# Nanobody substitutions against a haemin-degrading HemS/ChuX domain-containing protein

The target is a haemin-degrading HemS/ChuX domain-containing protein from Bacteroidota.

Target sequence: MNAVAESKASTLRAAWEGLKKSKPTLRIRDCAQELGVSEAELLATTVGDYSTKLEGDWTKLVERLPELGRVMSLTRNEGCVLEHKGPFQKIEIMGPPTHRMATVIGPIETRVFFSAWKFGFAVRLQTPHGLQQSIQIFDEAGNAVTKIF

Starting nanobody (the binder), numbered sequentially: QVQLQESGGGLVQAGGSLRLSCAASERTSSLYWLGWFRQGPGKEREFAAAIFSLLDATYYADSVKGRFTISRDNDKNTVYLQMNSLKPDDTAVYYCAASDSIFVVTYRRPEDYKYWGQGTQVTVSS

Predicted starting complex, target first:
């Protein structure tokens, strides 16, 4: 993050912290909407604090998700939240590079379209209820694609 | 207890290349963060490079970006640091480090790494 990006990130982070104090029930996606930025942009302000930006081949990440054991896979849009608890199990990567996808069969059943996987973060957040750890994936617009807890 | 042992250090002329190896007692895929730190004379230990084994994502300090390449070989339980276009300022003891946790505060801080090697000396002459 260059000096201009760090200054913008610092200003955005301060605005987000202020919003959390004045409206403590808002979730990060709601805060992002109020601040006129994407959720990924807000989360990016925490890189080096409690998040790490992940880069690389997302197919490798998905192939190794079973190593995490029991997780909660969360996918959310404005009308629905899906929470699947359990291990990732049977995973098959397929398709040409331009339309690479995965199928996941088991307690967590989903299809993954890697063209939509643009940004990723490993998040380690201490909360009053304990340490919360997640992998969070965002599309090119910065909207959450899926999160794994 | 994970054990790490560096090798491959030595004396090299400026502009030259050197490849460091770090033998691990466990497969590198089980050590989610693998990194190289260095400590120059009279300086504090500083971050050089890291690899996140879950993605094979690589991360570099600005001072070495484009010149150093971190890699791993899971079958040989080994992490490598290929150092090209070496400068006298690269002279340091190089340490291999690992964390068996996916979630670190930042990959750049020594405090986030649980296991450490003993170090190998790299000396770059002008």
């Amino acid at each position: 993050m260059n000096a201009v990006a760090e200054s913008k990130a610092s200003t955005l982070r301060a605005a987000w912290e202020g919003l959390k104090k004045s409206k403590p029930t808002l979730r990060i996606r709601d805060c992002a909407q109020e601040l006129g930025v994407s959720e990924a942009e807000l989360l990016a302000t925490t890189v080096g604090d409690y998040s790490t930006k992940l880069e690389g081949d997302w197919t490798k990440l998905v192939e190794r998700l079973p190593e995490l054991g029991r997780v909660m896979s969360l996918t959310r849009n404005e009308g629905c939240v899906l929470e699947h608890k359990g291990p990732f199990q049977k995973i098959e990567i397929m398709g040409p590079p331009t339309h690479r996808m995965a199928t996941v069969i088991g307690p967590i059943e989903t299809r993954v379209f890697f063209s939509a996987w643009k940004f990723g973060f490993a998040v380690r957040l201490q909360t009053p209820h304990g340490l919360q750890q997640s992998i969070q994936i965002f599309d090119e617009a910065g909207n959450a694609v899926t999160k794994i807890f | 207890q994970v054990q790490l042992q560096e090798s491959g250090g030595g004396l090299v002329q400026a502009g030259g290349s050197l490849r460091l190896s770090c033998a691990a007692s466990e497969r590198t895929s089980s050590l989610y963060w693998l990194g190289w730190f260095r400590q120059g004379p009279g300086k504090e230990r500083e971050f050089a490079a890291a690899i996140f084994s879950l993605l094979d994502a690589t991360y570099y300090a600005d001072s070495v970006k484009g010149r150093f390449t971190i890699s791993r070989d899971n079958d040989k339980n080994t992490v490598y640091l290929q150092m090209n276009s070496l400068k006298p300022d690269d002279t340091a003891v190089y340490y291999c480090a690992a964390s068996d946790s996916i979630f670190v505060v930042t990959y750049r801080r020594p405090e986030d790494y649980k296991y450490w090697g003993q170090g190998t000396q790299v000396t770059v002459s002008s």

All structures and binding outcomes here are computed predictions, and none has been tested experimentally.

## L55N

Q: What happens when the binder's CDR2 leucine 55 becomes asparagine?

A: L55N is predicted to boost binding and becomes the running best. Leucine lies against target L54, W58 and L61. Asparagine instead hydrogen-bonds to the backbone of target E55 and touches D57, K60 and L61, suggesting that a small amide suits this loop's exposed backbone. Nearby contacts shift too: binder W33 reaches target L54, and binder V105 gains a backbone hydrogen bond to target T52.

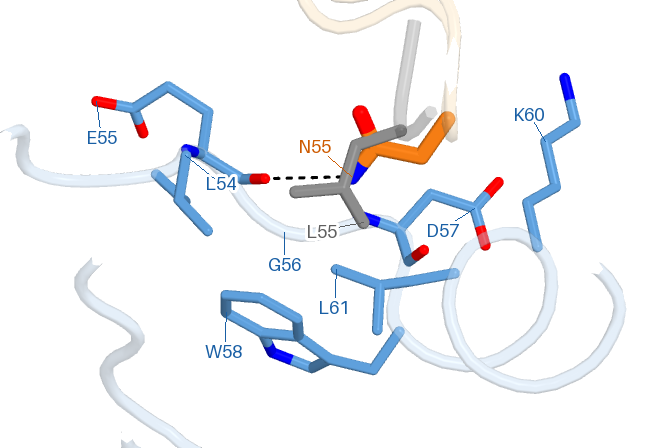
Binder L55N beside target L54 to W58, K60 and L61, with the old side chain gray, the new one orange and target residues blue. Throughout, dashed lines are the polar contacts of just the one model drawn; the text goes by what most predictions agree on, which may be fewer bonds.

## N55L and K114Q

Q: How does leucine at binder position 55 fare alongside glutamine at 114 in CDR3?

A: The pair is predicted to diminish binding sharply, and the model cannot place the nanobody reliably. Leucine gives up the side-chain hydrogen bond to target E55, while binder K114 has no consistent target contact to lose. This candidate cannot separate their effects.

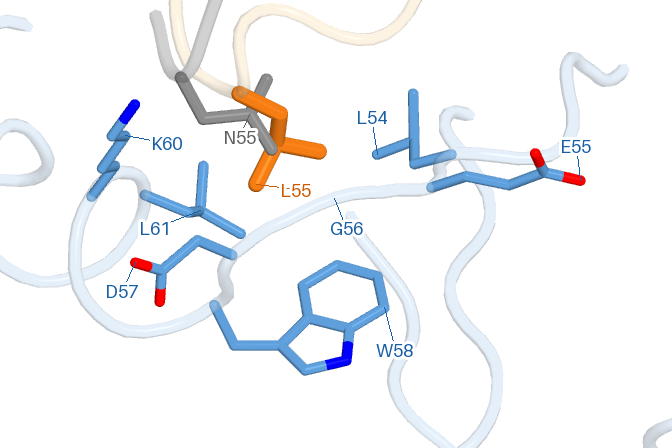
Binder N55L near target E55, D57, K60 and L61.

## N55K

Q: What does lysine do at binder position 55?

A: N55K is far less likely to bind, by the model, which finds no convincing complex. Target E55 and D57 might seem to invite a positive charge, but asparagine's hydrogen bond is to the backbone. Lysine may be too long to reproduce it and could be repelled by target K60.

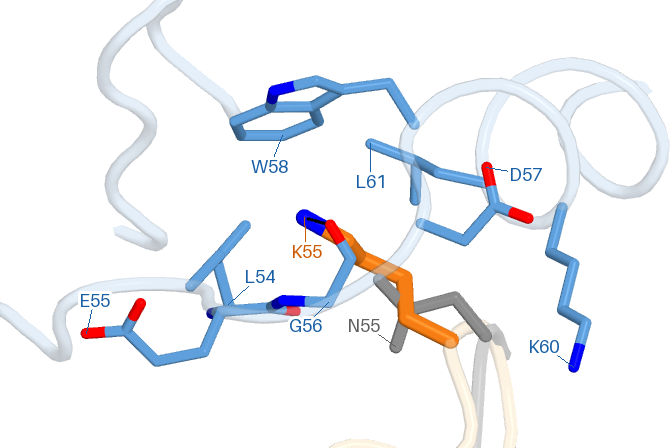
Binder N55K near target E55, D57 and K60.

## F103E

Q: What follows from replacing the binder's CDR3 phenylalanine 103 with glutamate?

A: The modelled interface deteriorates severely with F103E, leaving no dependable binding mode. The ring rests across target strand residues A122, R124, Q133, S134 and I135. Glutamate could in principle pair with R124, but probably cannot replace that broad nonpolar cover.

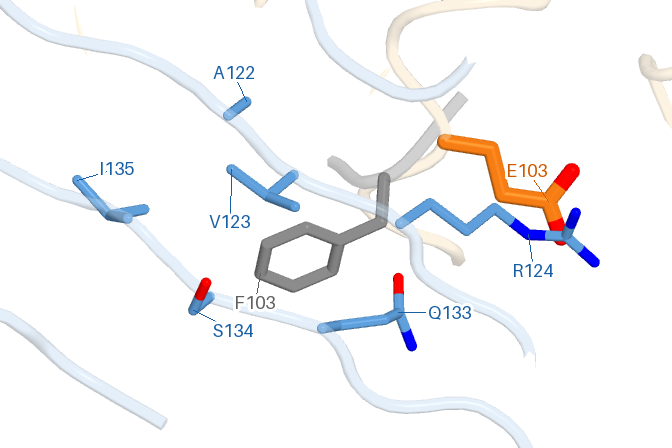
Binder F103E beside target A122 to R124 and Q133 to I135.

## Y59H

Q: How does histidine compare with tyrosine at binder position 59 in CDR2?

A: Y59H is predicted to bind more weakly. Tyrosine both touches target E55 and hydrogen-bonds to its backbone. Histidine keeps the touch but loses the bond, probably because it is shorter. Binder W33 also loses contact with target L54.

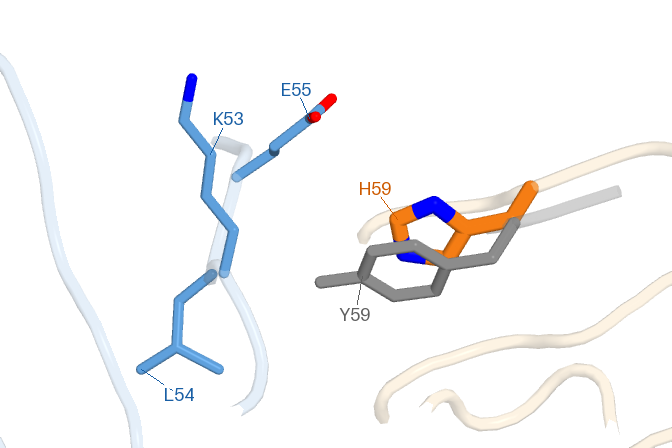
Binder Y59H beside target K53, L54 and E55.

## S29N and S53T

Q: What comes of changing two binder serines, 29 in CDR1 and 53 in CDR2?

A: With S29N and S53T, the modelled interface improves, and both join L55N in the running best. Each position keeps its backbone hydrogen bond to R64 on the target helix, and N29 now also leans against that arginine. The added contact may help, as might threonine's stiffer backbone, but neither substitution is tested alone.

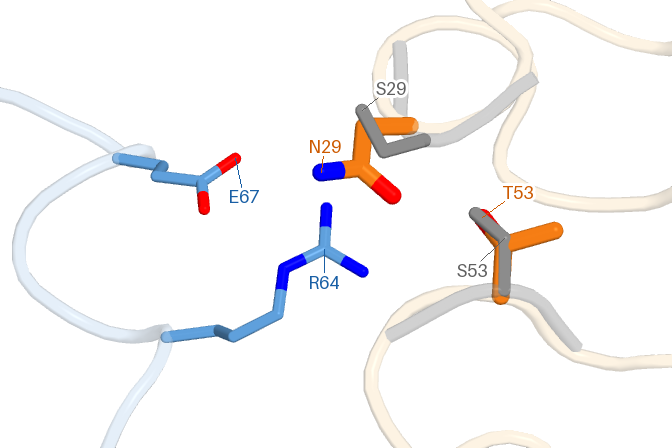
Binder S29N and S53T near target R64 and E67.

## T53W

Q: What is the effect of tryptophan at binder position 53?

A: T53W is predicted to bind much more weakly, and its placement becomes uncertain. Serine and threonine both allow a backbone hydrogen bond to target R64. The bulky indole plausibly prevents that close approach.

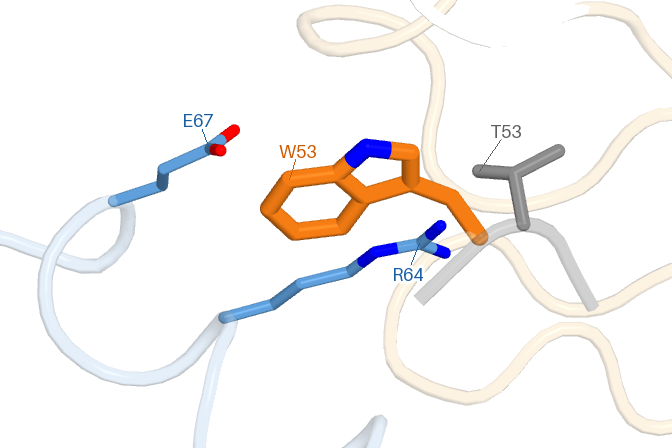
Binder T53W near target R64 and E67.

## N55L

Q: What does leucine at binder position 55 do as a single substitution?

A: N55L is predicted to diminish binding. In the running best, asparagine hydrogen-bonds to the backbones of target E55 and D57. Leucine trades these bonds for its original contacts with target L54, W58 and L61. Binder Y59 switches from target E55 to the K53 backbone, and binder W33 leaves target L54.

This largely reverses the first candidate's changes, supporting the inference that asparagine organizes its neighbors. The decline is milder than with K114Q, though the background now differs too.

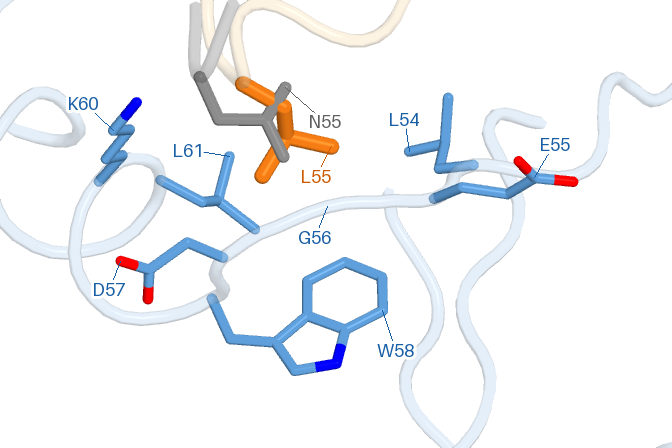
Binder N55L beside target L54 to W58, K60 and L61.

## T53Y and V105F

Q: How do aromatic rings fare at binder positions 53 in CDR2 and 105 in CDR3?

A: By the model, T53Y with V105F is much less likely to bind, and no credible arrangement emerges. Threonine's backbone bonds to target R64, while valine sits against target G48 and D49 and makes a backbone hydrogen bond to T52. Either ring might crowd its site. Tyrosine doing so would fit the T53W result, but the blame cannot be assigned.

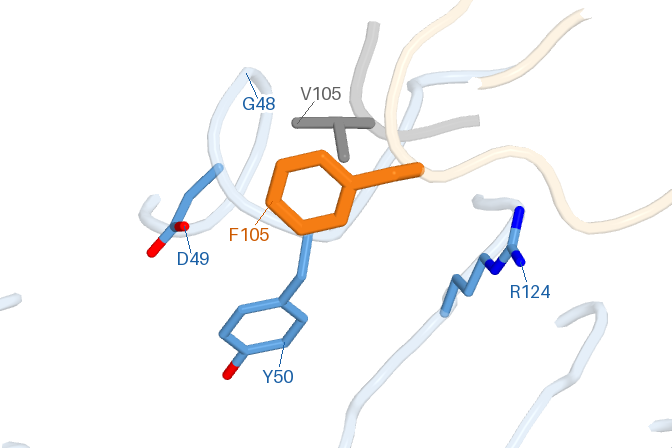
Binder V105F near target G48, D49, Y50 and R124.

## T53W and F103Y

Q: What results from combining tryptophan at binder position 53 with tyrosine at 103?

A: The modelled interface deteriorates greatly, with no trustworthy docking. The substitutions affect the contacts with target R64 and with the strand patch around R124. Because T53W alone already causes a large decline, this says little about tyrosine's added hydroxyl at 103.

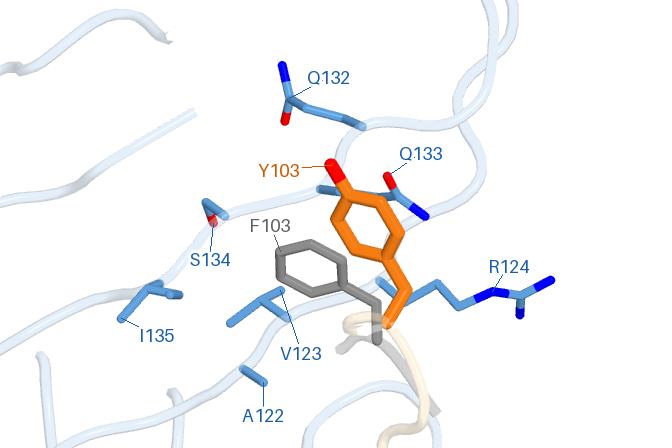
Binder F103Y, laid onto the earlier design's pose, near target A122 to R124 and Q132 to I135.

## Y59N

Q: How does asparagine perform at binder position 59?

A: Y59N is predicted to bind more weakly. Tyrosine's ring contact and hydrogen bond with target E55 both disappear, and asparagine finds no lasting partner. Binder W33 again loses target L54. The amide is probably too short to bridge this gap.

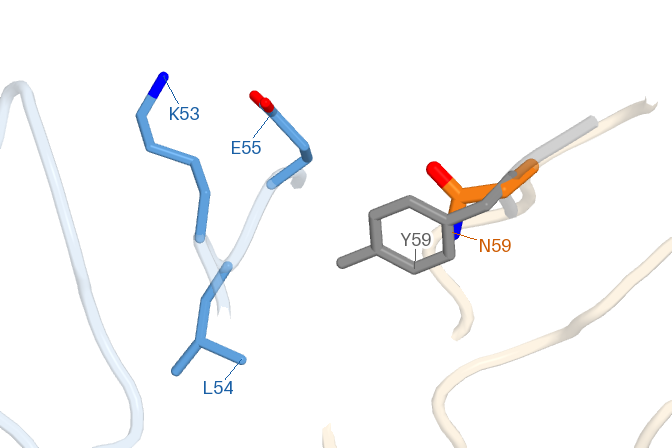
Binder Y59N beside target K53, L54 and E55.

## Y59K

Q: And what about lysine at binder position 59?

A: A steep loss of binding is predicted for Y59K, whose position on the target is unresolved. Lysine offers length and a charge opposite to target E55, but lacks the ring and hydroxyl that engage that residue. Taken with histidine and asparagine, this suggests that tyrosine's shape and reach both matter.

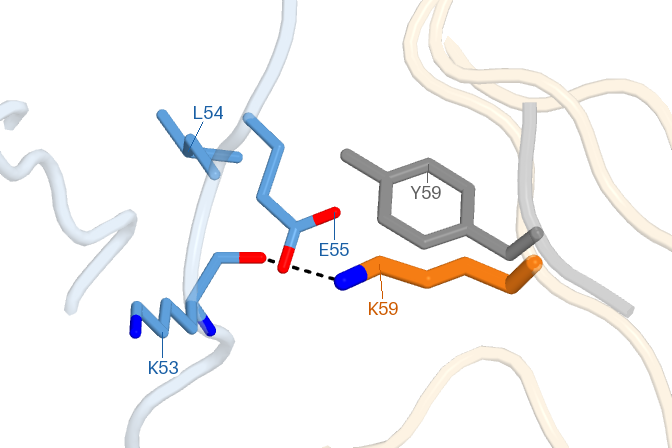
Binder Y59K near target K53, L54 and E55.

## F103L

Q: What changes when binder position 103 holds leucine?

A: F103L is far less likely to bind, according to the model, which settles on no clear complex. Leucine is nonpolar, but smaller than phenylalanine and not flat. Covering target A122, R124 and Q133 to I135 appears to take more than hydrophobicity.

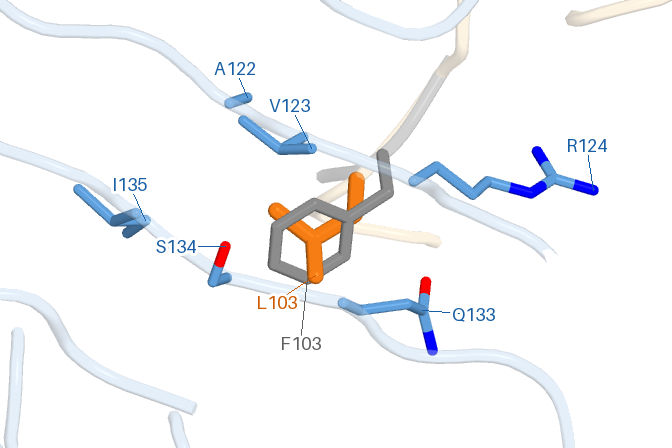
Binder F103L beside target A122 to R124 and Q133 to I135.

## W33I and F103P

Q: What happens with isoleucine at binder position 33 in CDR1 and proline at 103?

A: Together, W33I and F103P are predicted to diminish binding drastically, leaving the complex ill-defined. They remove the indole touching target T52 and L54 and the ring covering the strand patch. Proline may also distort CDR3. The result fits the other losses at 103, but does not isolate either substitution.

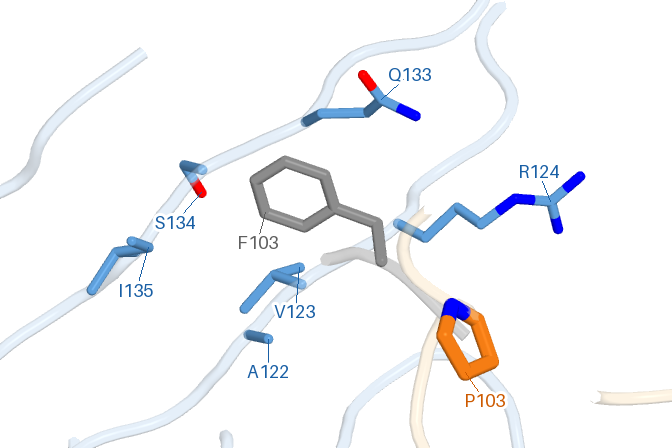
Binder F103P, laid onto the earlier design's pose, near target A122 to R124 and Q133 to I135.

## T106S

Q: What does exchanging threonine for serine do at binder position 106 in CDR3?

A: T106S is predicted to bind more tightly and is carried forward. Threonine rests against target G48, whereas serine only grazes target T52. These contacts do not explain the gain.

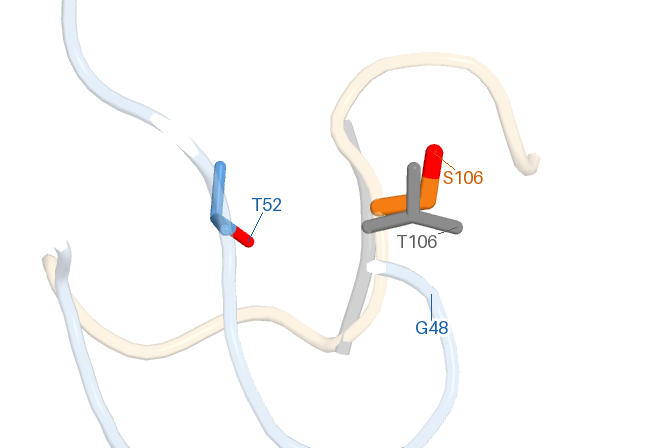
Binder T106S near target G48 and T52.

## The overall best

The best design carries S29N, S53T, L55N and T106S. It has a confidently modelled interface and is predicted to bind far more tightly than the start.

Final sequence: QVQLQESGGGLVQAGGSLRLSCAASERTNSLYWLGWFRQGPGKEREFAAAIFTLNDATYYADSVKGRFTISRDNDKNTVYLQMNSLKPDDTAVYYCAASDSIFVVSYRRPEDYKYWGQGTQVTVSS

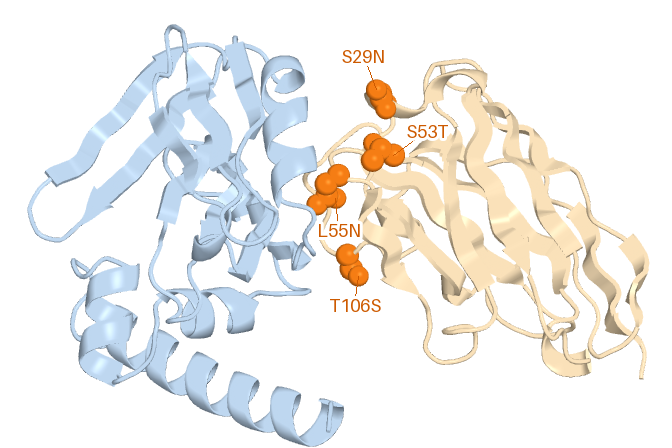
The final complex, with the target pale blue, the binder pale orange and side chains that differ from the start as orange spheres.

## What this target wants from a binder

On the target's strand patch of A122, R124 and Q133 to I135, the predictions favor a flat, nonpolar ring, supplied by binder F103. Along the target loop containing E55 and D57, they favor side chains that reach the backbone: a short amide at binder 55 and a longer tyrosine at 59.

Near target R64, they favor asparagine at binder 29 together with compact threonine at 53, both bonding through their backbones. Around target T52, the best model uses backbone hydrogen bonds from binder V104 and V105, contacts from binder W33 and Y107, and a small serine at 106.

The predictions argue against tryptophan at binder 53, leucine or glutamate at 103, leucine at 55, shorter polar residues at 59, and lysine at either 55 or 59, despite the acidic target residues nearby.